Side-chain edits in a minibinder against the Tsr1 G domain

The target is the Bms1-type G domain of ribosome biogenesis protein Tsr1 from Schizosaccharomyces pombe.

Target sequence: APKVITIVPLCNNVDSWNVLTNLLRSIDPEASLPKFDKDSISYSTTIDRFKQNLLFLLPKREFYSLIDACKVSDYVIFVLSAVQEVDEFGELIVRTTQGQGISSVLSMVHDLSEVDSLKTRNEVKKSLQSFMNFFFSDQERVFAADVSQDALNVMRALCTSHPR

Starting binder sequence: SIKAFFKAYLIRLSGIDPNDDDEVEKEYEKFIGIRKEAREIVEDSKNDSDEELTKKFDKLMKKVEKELKPRVAKYLKSIVNQVLVLGKINRNR

Modelled complex:
Amino acid sequence: APKVITIVPLCNNVDSWNVLTNLLRSIDPEASLPKFDKDSISYSTTIDRFKQNLLFLLPKREFYSLIDACKVSDYVIFVLSAVQEVDEFGELIVRTTQGQGISSVLSMVHDLSEVDSLKTRNEVKKSLQSFMNFFFSDQERVFAADVSQDALNVMRALCTSHPR
Amino acid sequence: SIKAFFKAYLIRLSGIDPNDDDEVEKEYEKFIGIRKEAREIVEDSKNDSDEELTKKFDKLMKKVEKELKPRVAKYLKSIVNQVLVLGKINRNR
Repeated sequence: APKVITIVPLCNNVDSWNVLTNLLRSIDPEASLPKFDKDSISYSTTIDRFKQNLLFLLPKREFYSLIDACKVSDYVIFVLSAVQEVDEFGELIVRTTQGQGISSVLSMVHDLSEVDSLKTRNEVKKSLQSFMNFFFSDQERVFAADVSQDALNVMRALCTSHPR
Repeated sequence: SIKAFFKAYLIRLSGIDPNDDDEVEKEYEKFIGIRKEAREIVEDSKNDSDEELTKKFDKLMKKVEKELKPRVAKYLKSIVNQVLVLGKINRNR
């Protein structure tokens, strides 16, 4: 059976399909992306490098859609923004997911490249890590969605780690 | 409602008696007020250096620790820190 991963945008400027694209291209920079119907909510793939089948769920940013997807997932990737604070809906989603006791959480940040200073980029990552750590104490890193090595590290974690 | 969500969460974090409506409302008003104050400090910071903005936020963090229940304060500090970091970024854009 495939590992099931839900991508959860915590800010309204986060493009979950862009995050998925970056994850796939970290493995295969030449990856052809399927045309997404605007109603598409999932994407299946096989990662030959890790011999792993993945099913990504990209629910609409709607409470029950997100919560239901998280309930059936082995991993949840929460995606924050480098330039927008988590909104009240995002806070609700994180809090609700924490109460569900989901198996494994990874944290990513969207648009870190819009931050010019390396020092400030590190401050953003540390700030967002601290926020996620309040809810999930094992969050040691926030991975940049637009940095190829970080996207690869997330894919490696998804493919080779055992969910909780 | 958003208000109901935050009140329920604050009750869980703080341990305030959920039937003590006045104490719950006080904690909620402090929580929301601090978030508003943080955003106002950034809005008013056009001529502040990053160091000056940080010092204003250090004072705000001390106010949070003094006025709110410990776990509420911990959560709110994580929110306020996001506002500070975003303030530094947005002033440079």

Every structure and binding outcome here is a computed prediction, not a measurement.

Step 1 changes binder glutamine 82, which rests against target Leu128 and Phe131, to serine. If this edit is introduced, binding is predicted to weaken greatly. The variant cannot be placed reliably on the target, perhaps because serine is too short to fill the site. The starting design remains the template, the best design so far, on which each step builds.

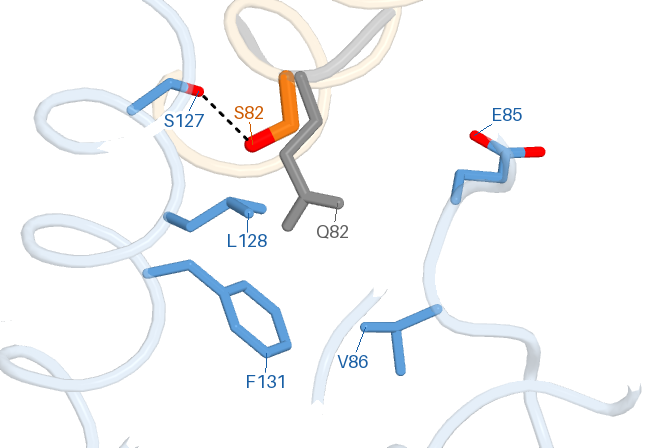
Glutamine 82 to serine near target Leu128 and Phe131, with the old side chain gray, the new one orange and target residues blue. Each close-up shows one of several predicted models, with close polar atoms joined by dashes; the discussion ignores those that don't recur across predictions.

Step 2 changes tyrosine 9 to methionine, lysine 74 to phenylalanine and asparagine 81 to glutamine. The originals touch target Arg95, Phe134 and Ser127, respectively. This binder is predicted to be probably weaker than the template. Phe74 still meets target Phe134, but Met9 has no stable partner and Gln81 loses a hydrogen bond; either loss could contribute.

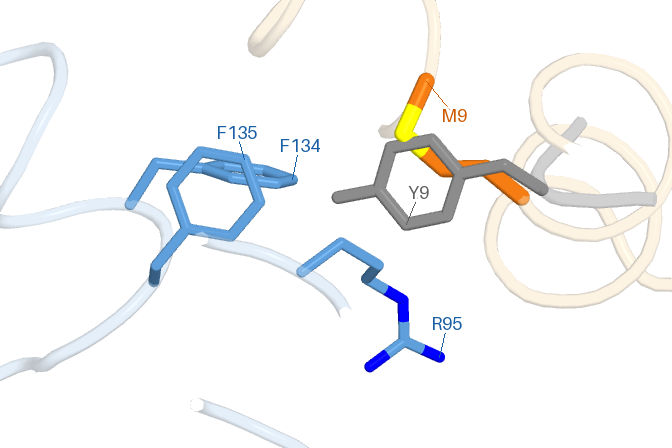
Tyrosine 9 to methionine near target Arg95, Phe134 and Phe135.

Step 3 changes phenylalanine 6 to tyrosine, lysine 74 to glutamate and leucine 86 to isoleucine. Phe6 lies against target Glu88 and Glu91, Lys74 against target Phe134, and Leu86 against the target's Val83–Glu85 loop. According to the prediction, the variant binds far better, and it becomes the template. Tyr6 adds a hydrogen bond to target Glu91, Ile86 also reaches target Ala82, and Glu74 keeps lysine's contact. A closer loop fit may help, though the effects are not separated.

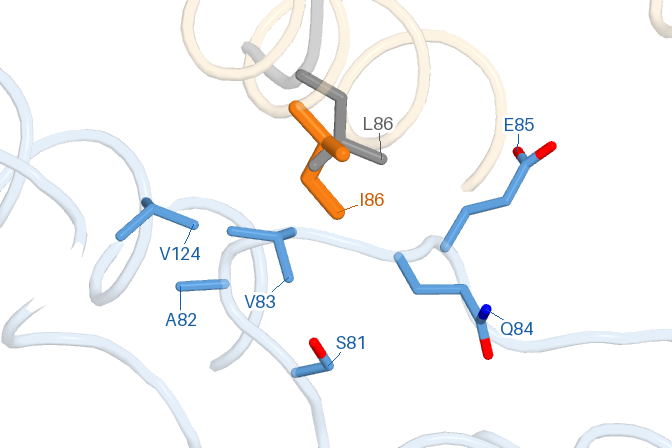
Leucine 86 to isoleucine near target Ala82, Val83, Gln84 and Glu85.

Step 4 changes leucine 13 to tryptophan, tyrosine 75 to phenylalanine and glutamine 82 to valine. Leu13 touches target Phe134, while Tyr75 and Gln82 hydrogen-bond to the target's Glu91 and Val86 backbone, respectively. Predicted affinity goes down. Nonpolar contacts persist, but neither Phe75 nor Val82 can make those bonds, and Asn81 loses its bond to target Ser127. The missing polar links plausibly explain the decline.

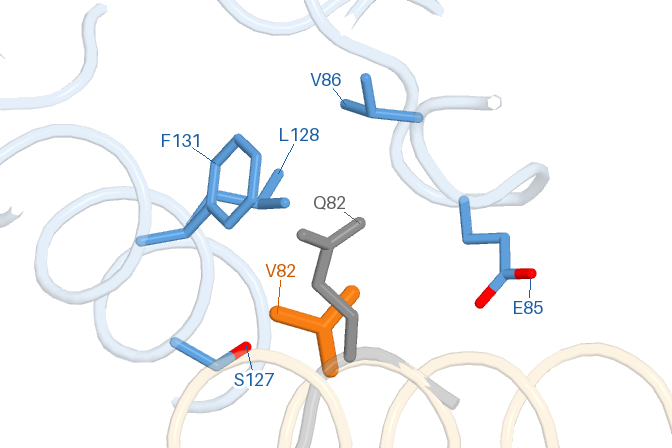
Glutamine 82 to valine near target Val86, Ser127 and Leu128.

Step 5 returns tyrosine 6, hydrogen-bonded to target Glu91, to phenylalanine. The variant's computed affinity roughly matches the template's. The ring still covers target Glu88 and Glu91, so the hydroxyl seems dispensable, and the gain in step 3 more likely involves position 74 or 86. The template keeps Tyr6.

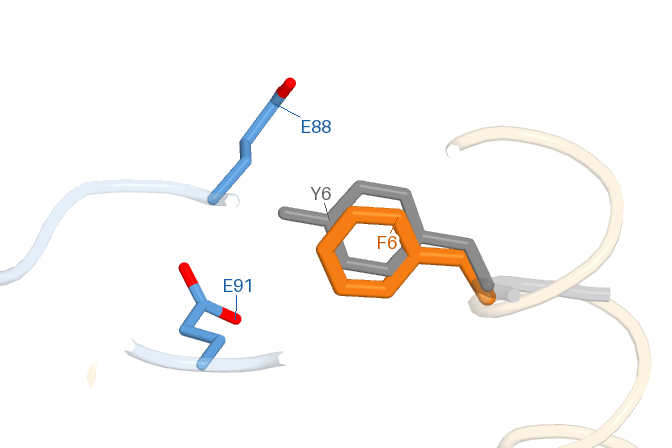
Tyrosine 6 to phenylalanine beside target Glu88 and Glu91.

Step 6 changes phenylalanine 5 to valine, tyrosine 75 to tryptophan and asparagine 90 to methionine. Phe5 contacts target Glu91, Leu92 and Arg95; Tyr75 meets target Glu91, Phe131, Phe134 and Phe135; Asn90 bonds to the target's Val83 backbone. If these edits are made, binding is expected to weaken sharply. No dependable bound arrangement emerges. Valine may leave a gap, or tryptophan may crowd its site.

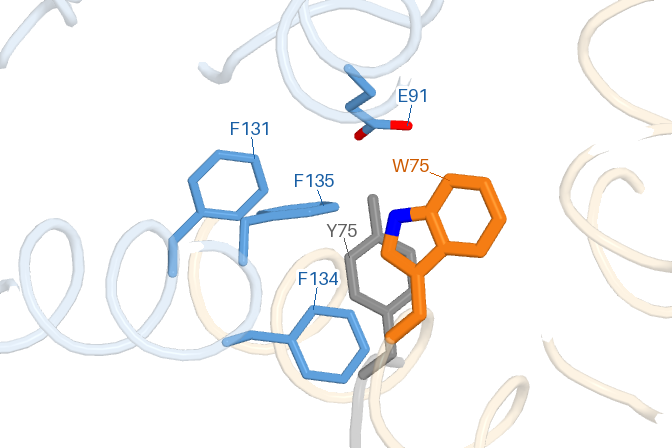
Tyrosine 75 to tryptophan near target Glu91, Phe131, Phe134 and Phe135.

Step 7 changes isoleucine 86 and isoleucine 89 to valine. The first lines the target's Ala82–Glu85 loop, and the second touches target Val115 and Thr120. This binder is predicted to be comparable to the template, which is retained. The valines lose target Ala82, Glu85 and Thr120, suggesting that smaller branched side chains preserve enough packing.

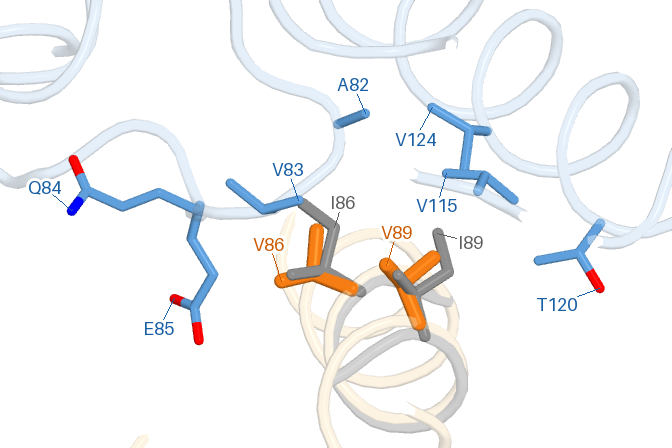
Isoleucines 86 and 89 to valine near target Val83, Gln84, Val115 and Thr120.

Step 8 changes isoleucine 2, which sits against target Glu88, to leucine. According to the prediction, the variant binds worse than the template. Leu2 only grazes target Glu88 and Leu92. Elsewhere some packing disappears while salt bridges form, so the contacts offer no clear explanation.

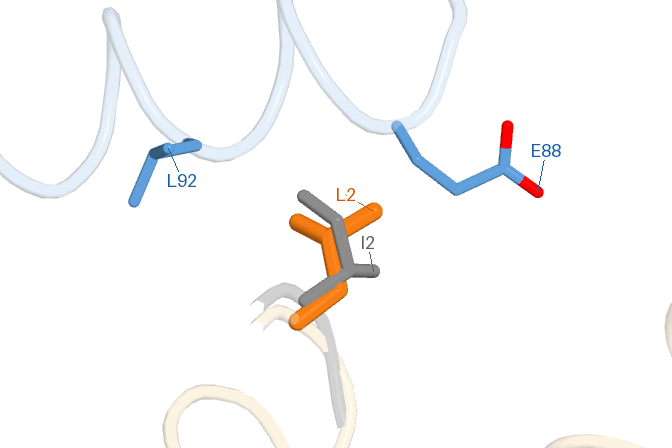
Isoleucine 2 to leucine beside target Glu88 and Leu92.

Step 9 changes tyrosine 6, lying over target Glu88 and Glu91, to histidine. Predicted affinity stays about the same, and the template stands. His6 still touches the first glutamate and hydrogen-bonds to the second, so a smaller polar ring appears sufficient.

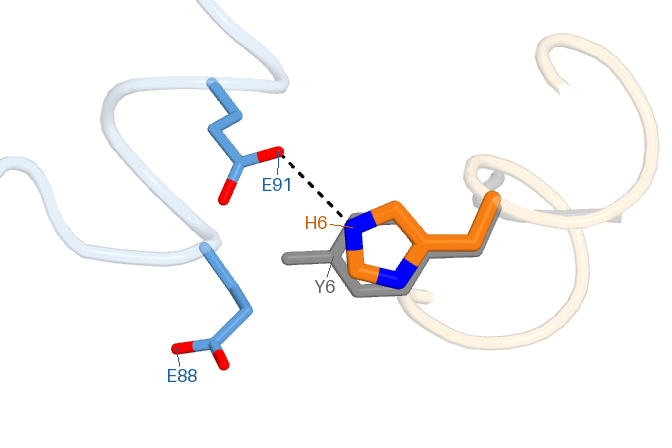
Tyrosine 6 to histidine beside target Glu88 and Glu91.

Step 10 changes phenylalanine 5 to tyrosine, tyrosine 9 to leucine and leucine 68 to methionine. Both original rings contact target Arg95, Tyr9 also meets target Phe135, and Leu68 has no lasting target contact. The variant's modelled affinity falls below the template's. Tyr5 adds a bond to the target's Glu91 backbone, Leu9 scarcely reaches target Arg95, and Met68 stays unengaged. Burying the new hydroxyl or losing the ring at position 9 could be responsible.

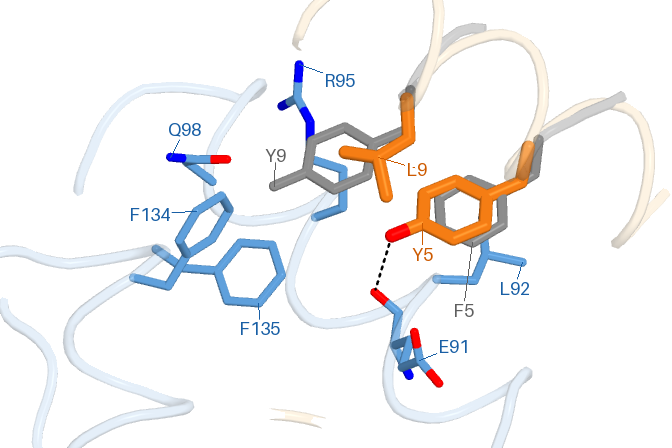
Phenylalanine 5 to tyrosine and tyrosine 9 to leucine near target Glu91, Arg95 and Phe135.

Step 11 changes arginine 12, which lies against target Arg95, to glutamate. If this edit is introduced, binding is predicted to improve. Glu12 forms a salt bridge with that arginine, and replacing repulsion between positive charges with attraction is the likely cause. This variant becomes the template.

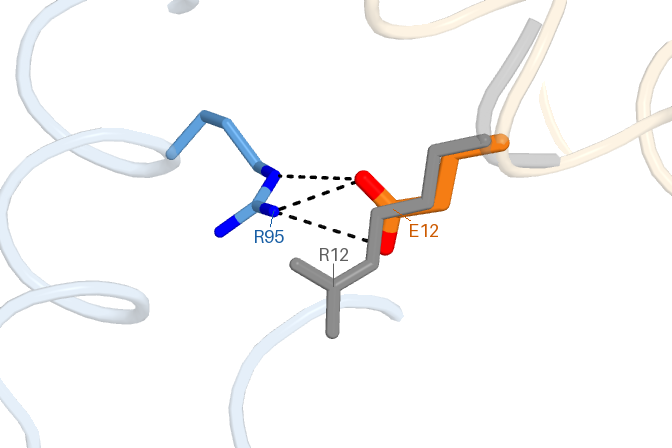
Arginine 12 to glutamate beside target Arg95.

Step 12 changes tyrosine 9 to phenylalanine, asparagine 81 to lysine and valine 85 to isoleucine. Tyr9 touches target Arg95 and Phe135, Asn81 bonds to target Ser127, and Val85 meets target Glu123 and Val124. This binder is predicted to be on a par with the template and is not adopted. Phe9 adds target Phe134, Lys81 loses the hydrogen bond, and Ile85 keeps valine's partners. Gains and losses may cancel.

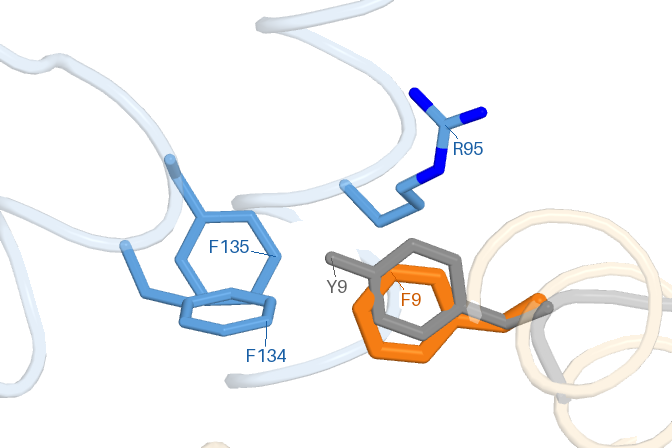
Tyrosine 9 to phenylalanine near target Arg95, Phe134 and Phe135.

Step 13 changes isoleucine 2 to leucine and glutamate 74 to lysine, at positions touching target Glu88 and Phe134, respectively. According to the prediction, the variant binds much like the template, which stays. Both contacts survive, and Leu2 adds target Leu92. Charge at position 74 may matter little, although lysine could be offsetting the leucine penalty of step 8.

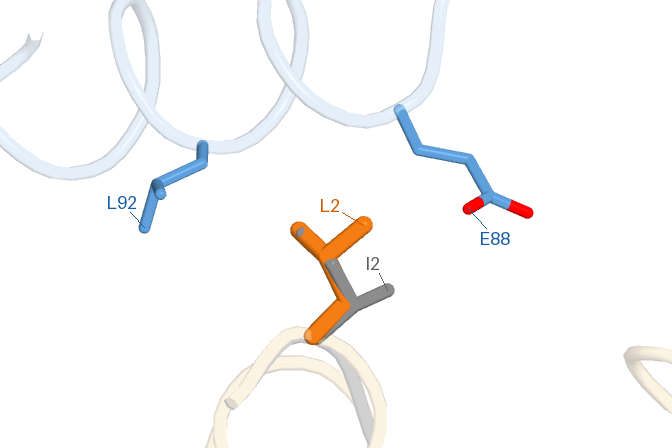
Isoleucine 2 to leucine near target Glu88 and Leu92.

Step 14 changes only tyrosine 9, against target Arg95 and Phe135, to phenylalanine. Predicted affinity is essentially unchanged, and the template is kept. Phe9 holds both partners, suggesting that the hydroxyl contributes little.

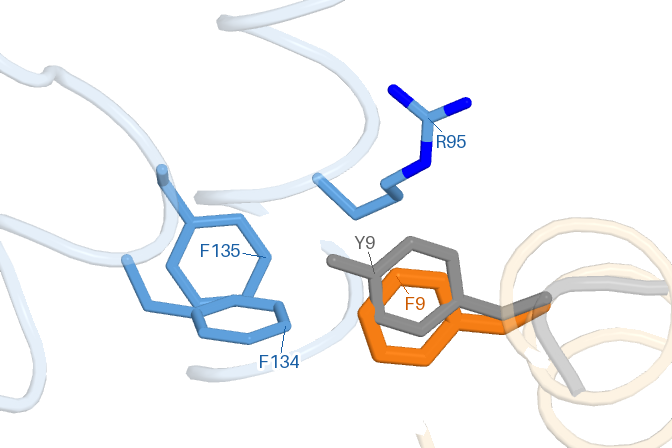
Tyrosine 9 to phenylalanine beside target Arg95, Phe134 and Phe135.

Step 15 changes tyrosine 9 to leucine, glycine 87 to serine and isoleucine 89 to valine. Tyr9 meets target Arg95 and Phe135, Gly87 lacks a stable target partner, and Ile89 touches target Val115, Thr120 and Val124. Computed affinity about matches the template's, and no edit is kept. Leu9 largely disengages, Ser87 adds no contact, and Val89 retains only target Val115. The contacts do not explain this tolerance.

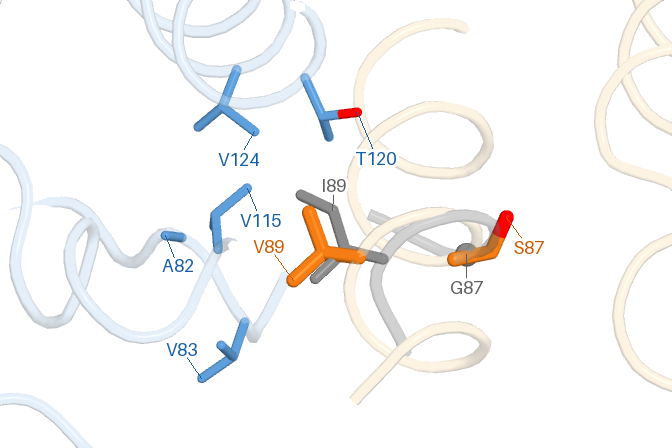
Isoleucine 89 to valine and glycine 87 to serine near target Val83, Val115, Thr120 and Val124.

Step 16 changes phenylalanine 5 to tryptophan, arginine 35 to tyrosine and valine 85 to isoleucine. Phe5 sits against the target helix bearing Glu91, Arg35 forms a salt bridge with that glutamate, and Val85 touches target Glu123 and Val124. If these edits are made, binding is predicted to weaken greatly. The binder shifts to a different pose involving target Ile41, Glu62, Tyr64, Ser65 and Phe89. Added bulk or the lost charge pair may disfavor the original placement.

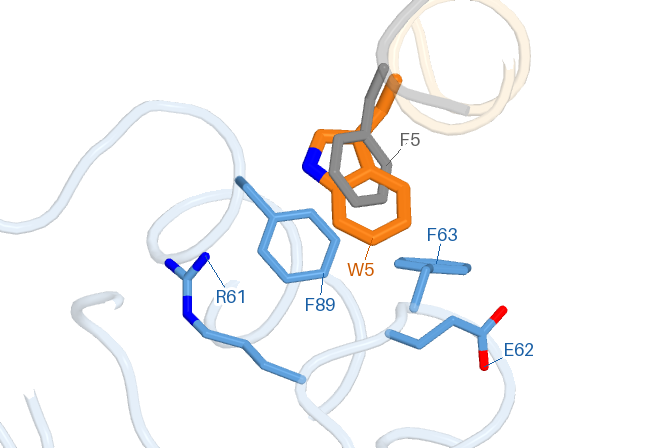
Phenylalanine 5 to tryptophan near target Glu62 and Phe89, with the old binder overlaid on the new pose.

Step 17 changes tyrosine 9 to phenylalanine and serine 78 to leucine. Tyr9 contacts target Arg95 and Phe135, while Ser78 brushes target Phe131. This binder is predicted to be stronger and becomes the template. Phe9 keeps the same partners, and Leu78 settles against target Ser130 and Phe134. Since Phe9 alone is neutral in step 14, leucine probably supplies the gain by covering more nonpolar surface.

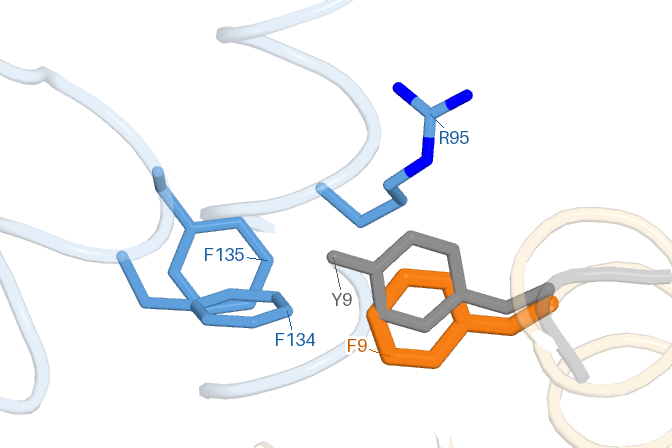
Tyrosine 9 to phenylalanine near target Arg95, Phe134 and Phe135.

Step 18 changes isoleucine 2, touching target Glu88, to alanine, and asparagine 90, bonded to the target's Val83 backbone, to isoleucine. According to the prediction, the variant binds about as well as the template, which is retained. Ala2 nearly loses contact, while Ile90 leans on target Val83. That packing may compensate for the missing hydrogen bond.

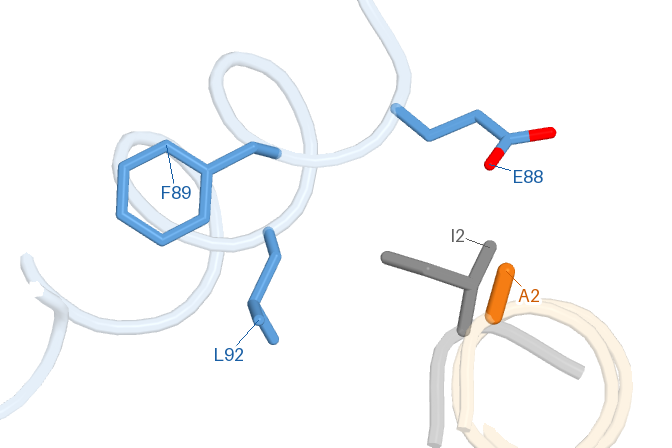
Isoleucine 2 to alanine near target Glu88, Phe89 and Leu92.

Step 19 changes isoleucine 2 to histidine, tyrosine 6 to asparagine and tyrosine 75 to leucine. Ile2 touches target Glu88, both tyrosines bond to target Glu91, and Tyr75 also meets target Phe131, Phe134 and Phe135. Predicted affinity goes down slightly. His2 and Asn6 disengage, while Leu75 keeps target Phe134 and Phe135. New contacts from Leu78 and Gln82 to target Phe131 may soften the loss.

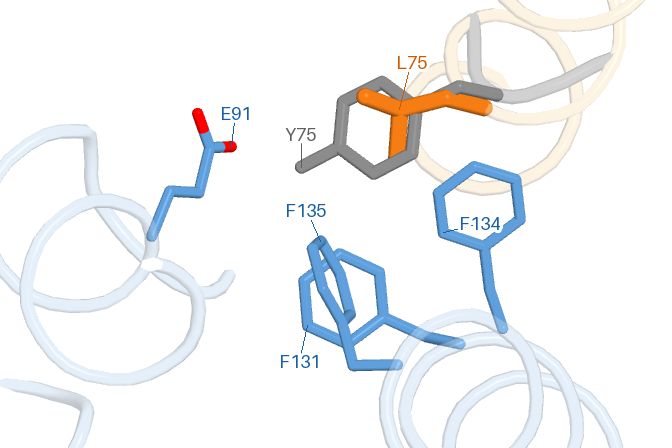
Tyrosine 75 to leucine near target Glu91, Phe131, Phe134 and Phe135.

The best design overall is the template from step 17, predicted to bind far better than the start. It carries Tyr6, Phe9, Glu12, Glu74, Leu78 and Ile86.

Final binder sequence: SIKAFYKAFLIELSGIDPNDDDEVEKEYEKFIGIRKEAREIVEDSKNDSDEELTKKFDKLMKKVEKELKPRVAEYLKLIVNQVLVIGKINRNR

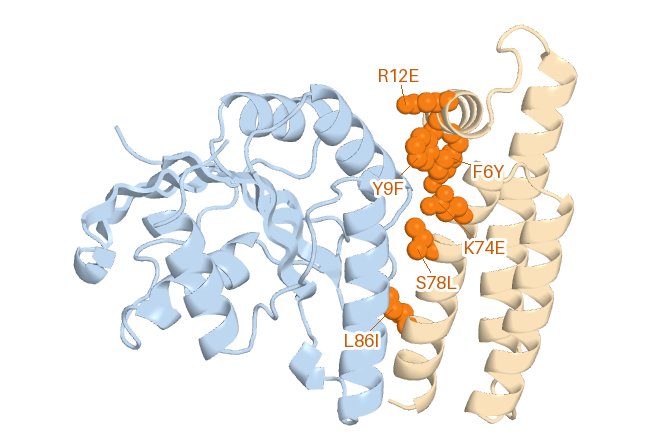
The final complex, with the target pale blue, the binder pale orange and side chains that differ from the start as orange spheres.

The predictions most clearly favor an acidic residue at binder position 12, facing target Arg95, and a nonpolar one such as leucine at 78, beside target Phe134. They also appear to favor isoleucine or valine at 86 along the target's Val83 loop, though that edit is never isolated. The best design covers the target's Phe131, Phe134 and Phe135 patch with binder Phe9, Leu13, Tyr75, Leu78 and Ile79, and pairs binder Arg35, Arg39, Lys88 and Arg93 with target glutamates. Position 6 accepts phenylalanine, tyrosine or histidine, and 89 tolerates valine.

The predictions favor keeping binder Gln82, which reaches the target backbone, and strongly disfavor shortening it to serine. Leucine at position 2 is unfavorable on its own. Binder Phe5, Arg35 and Tyr75 also seem best retained, since every variant replacing them has lower predicted affinity, although always alongside other edits.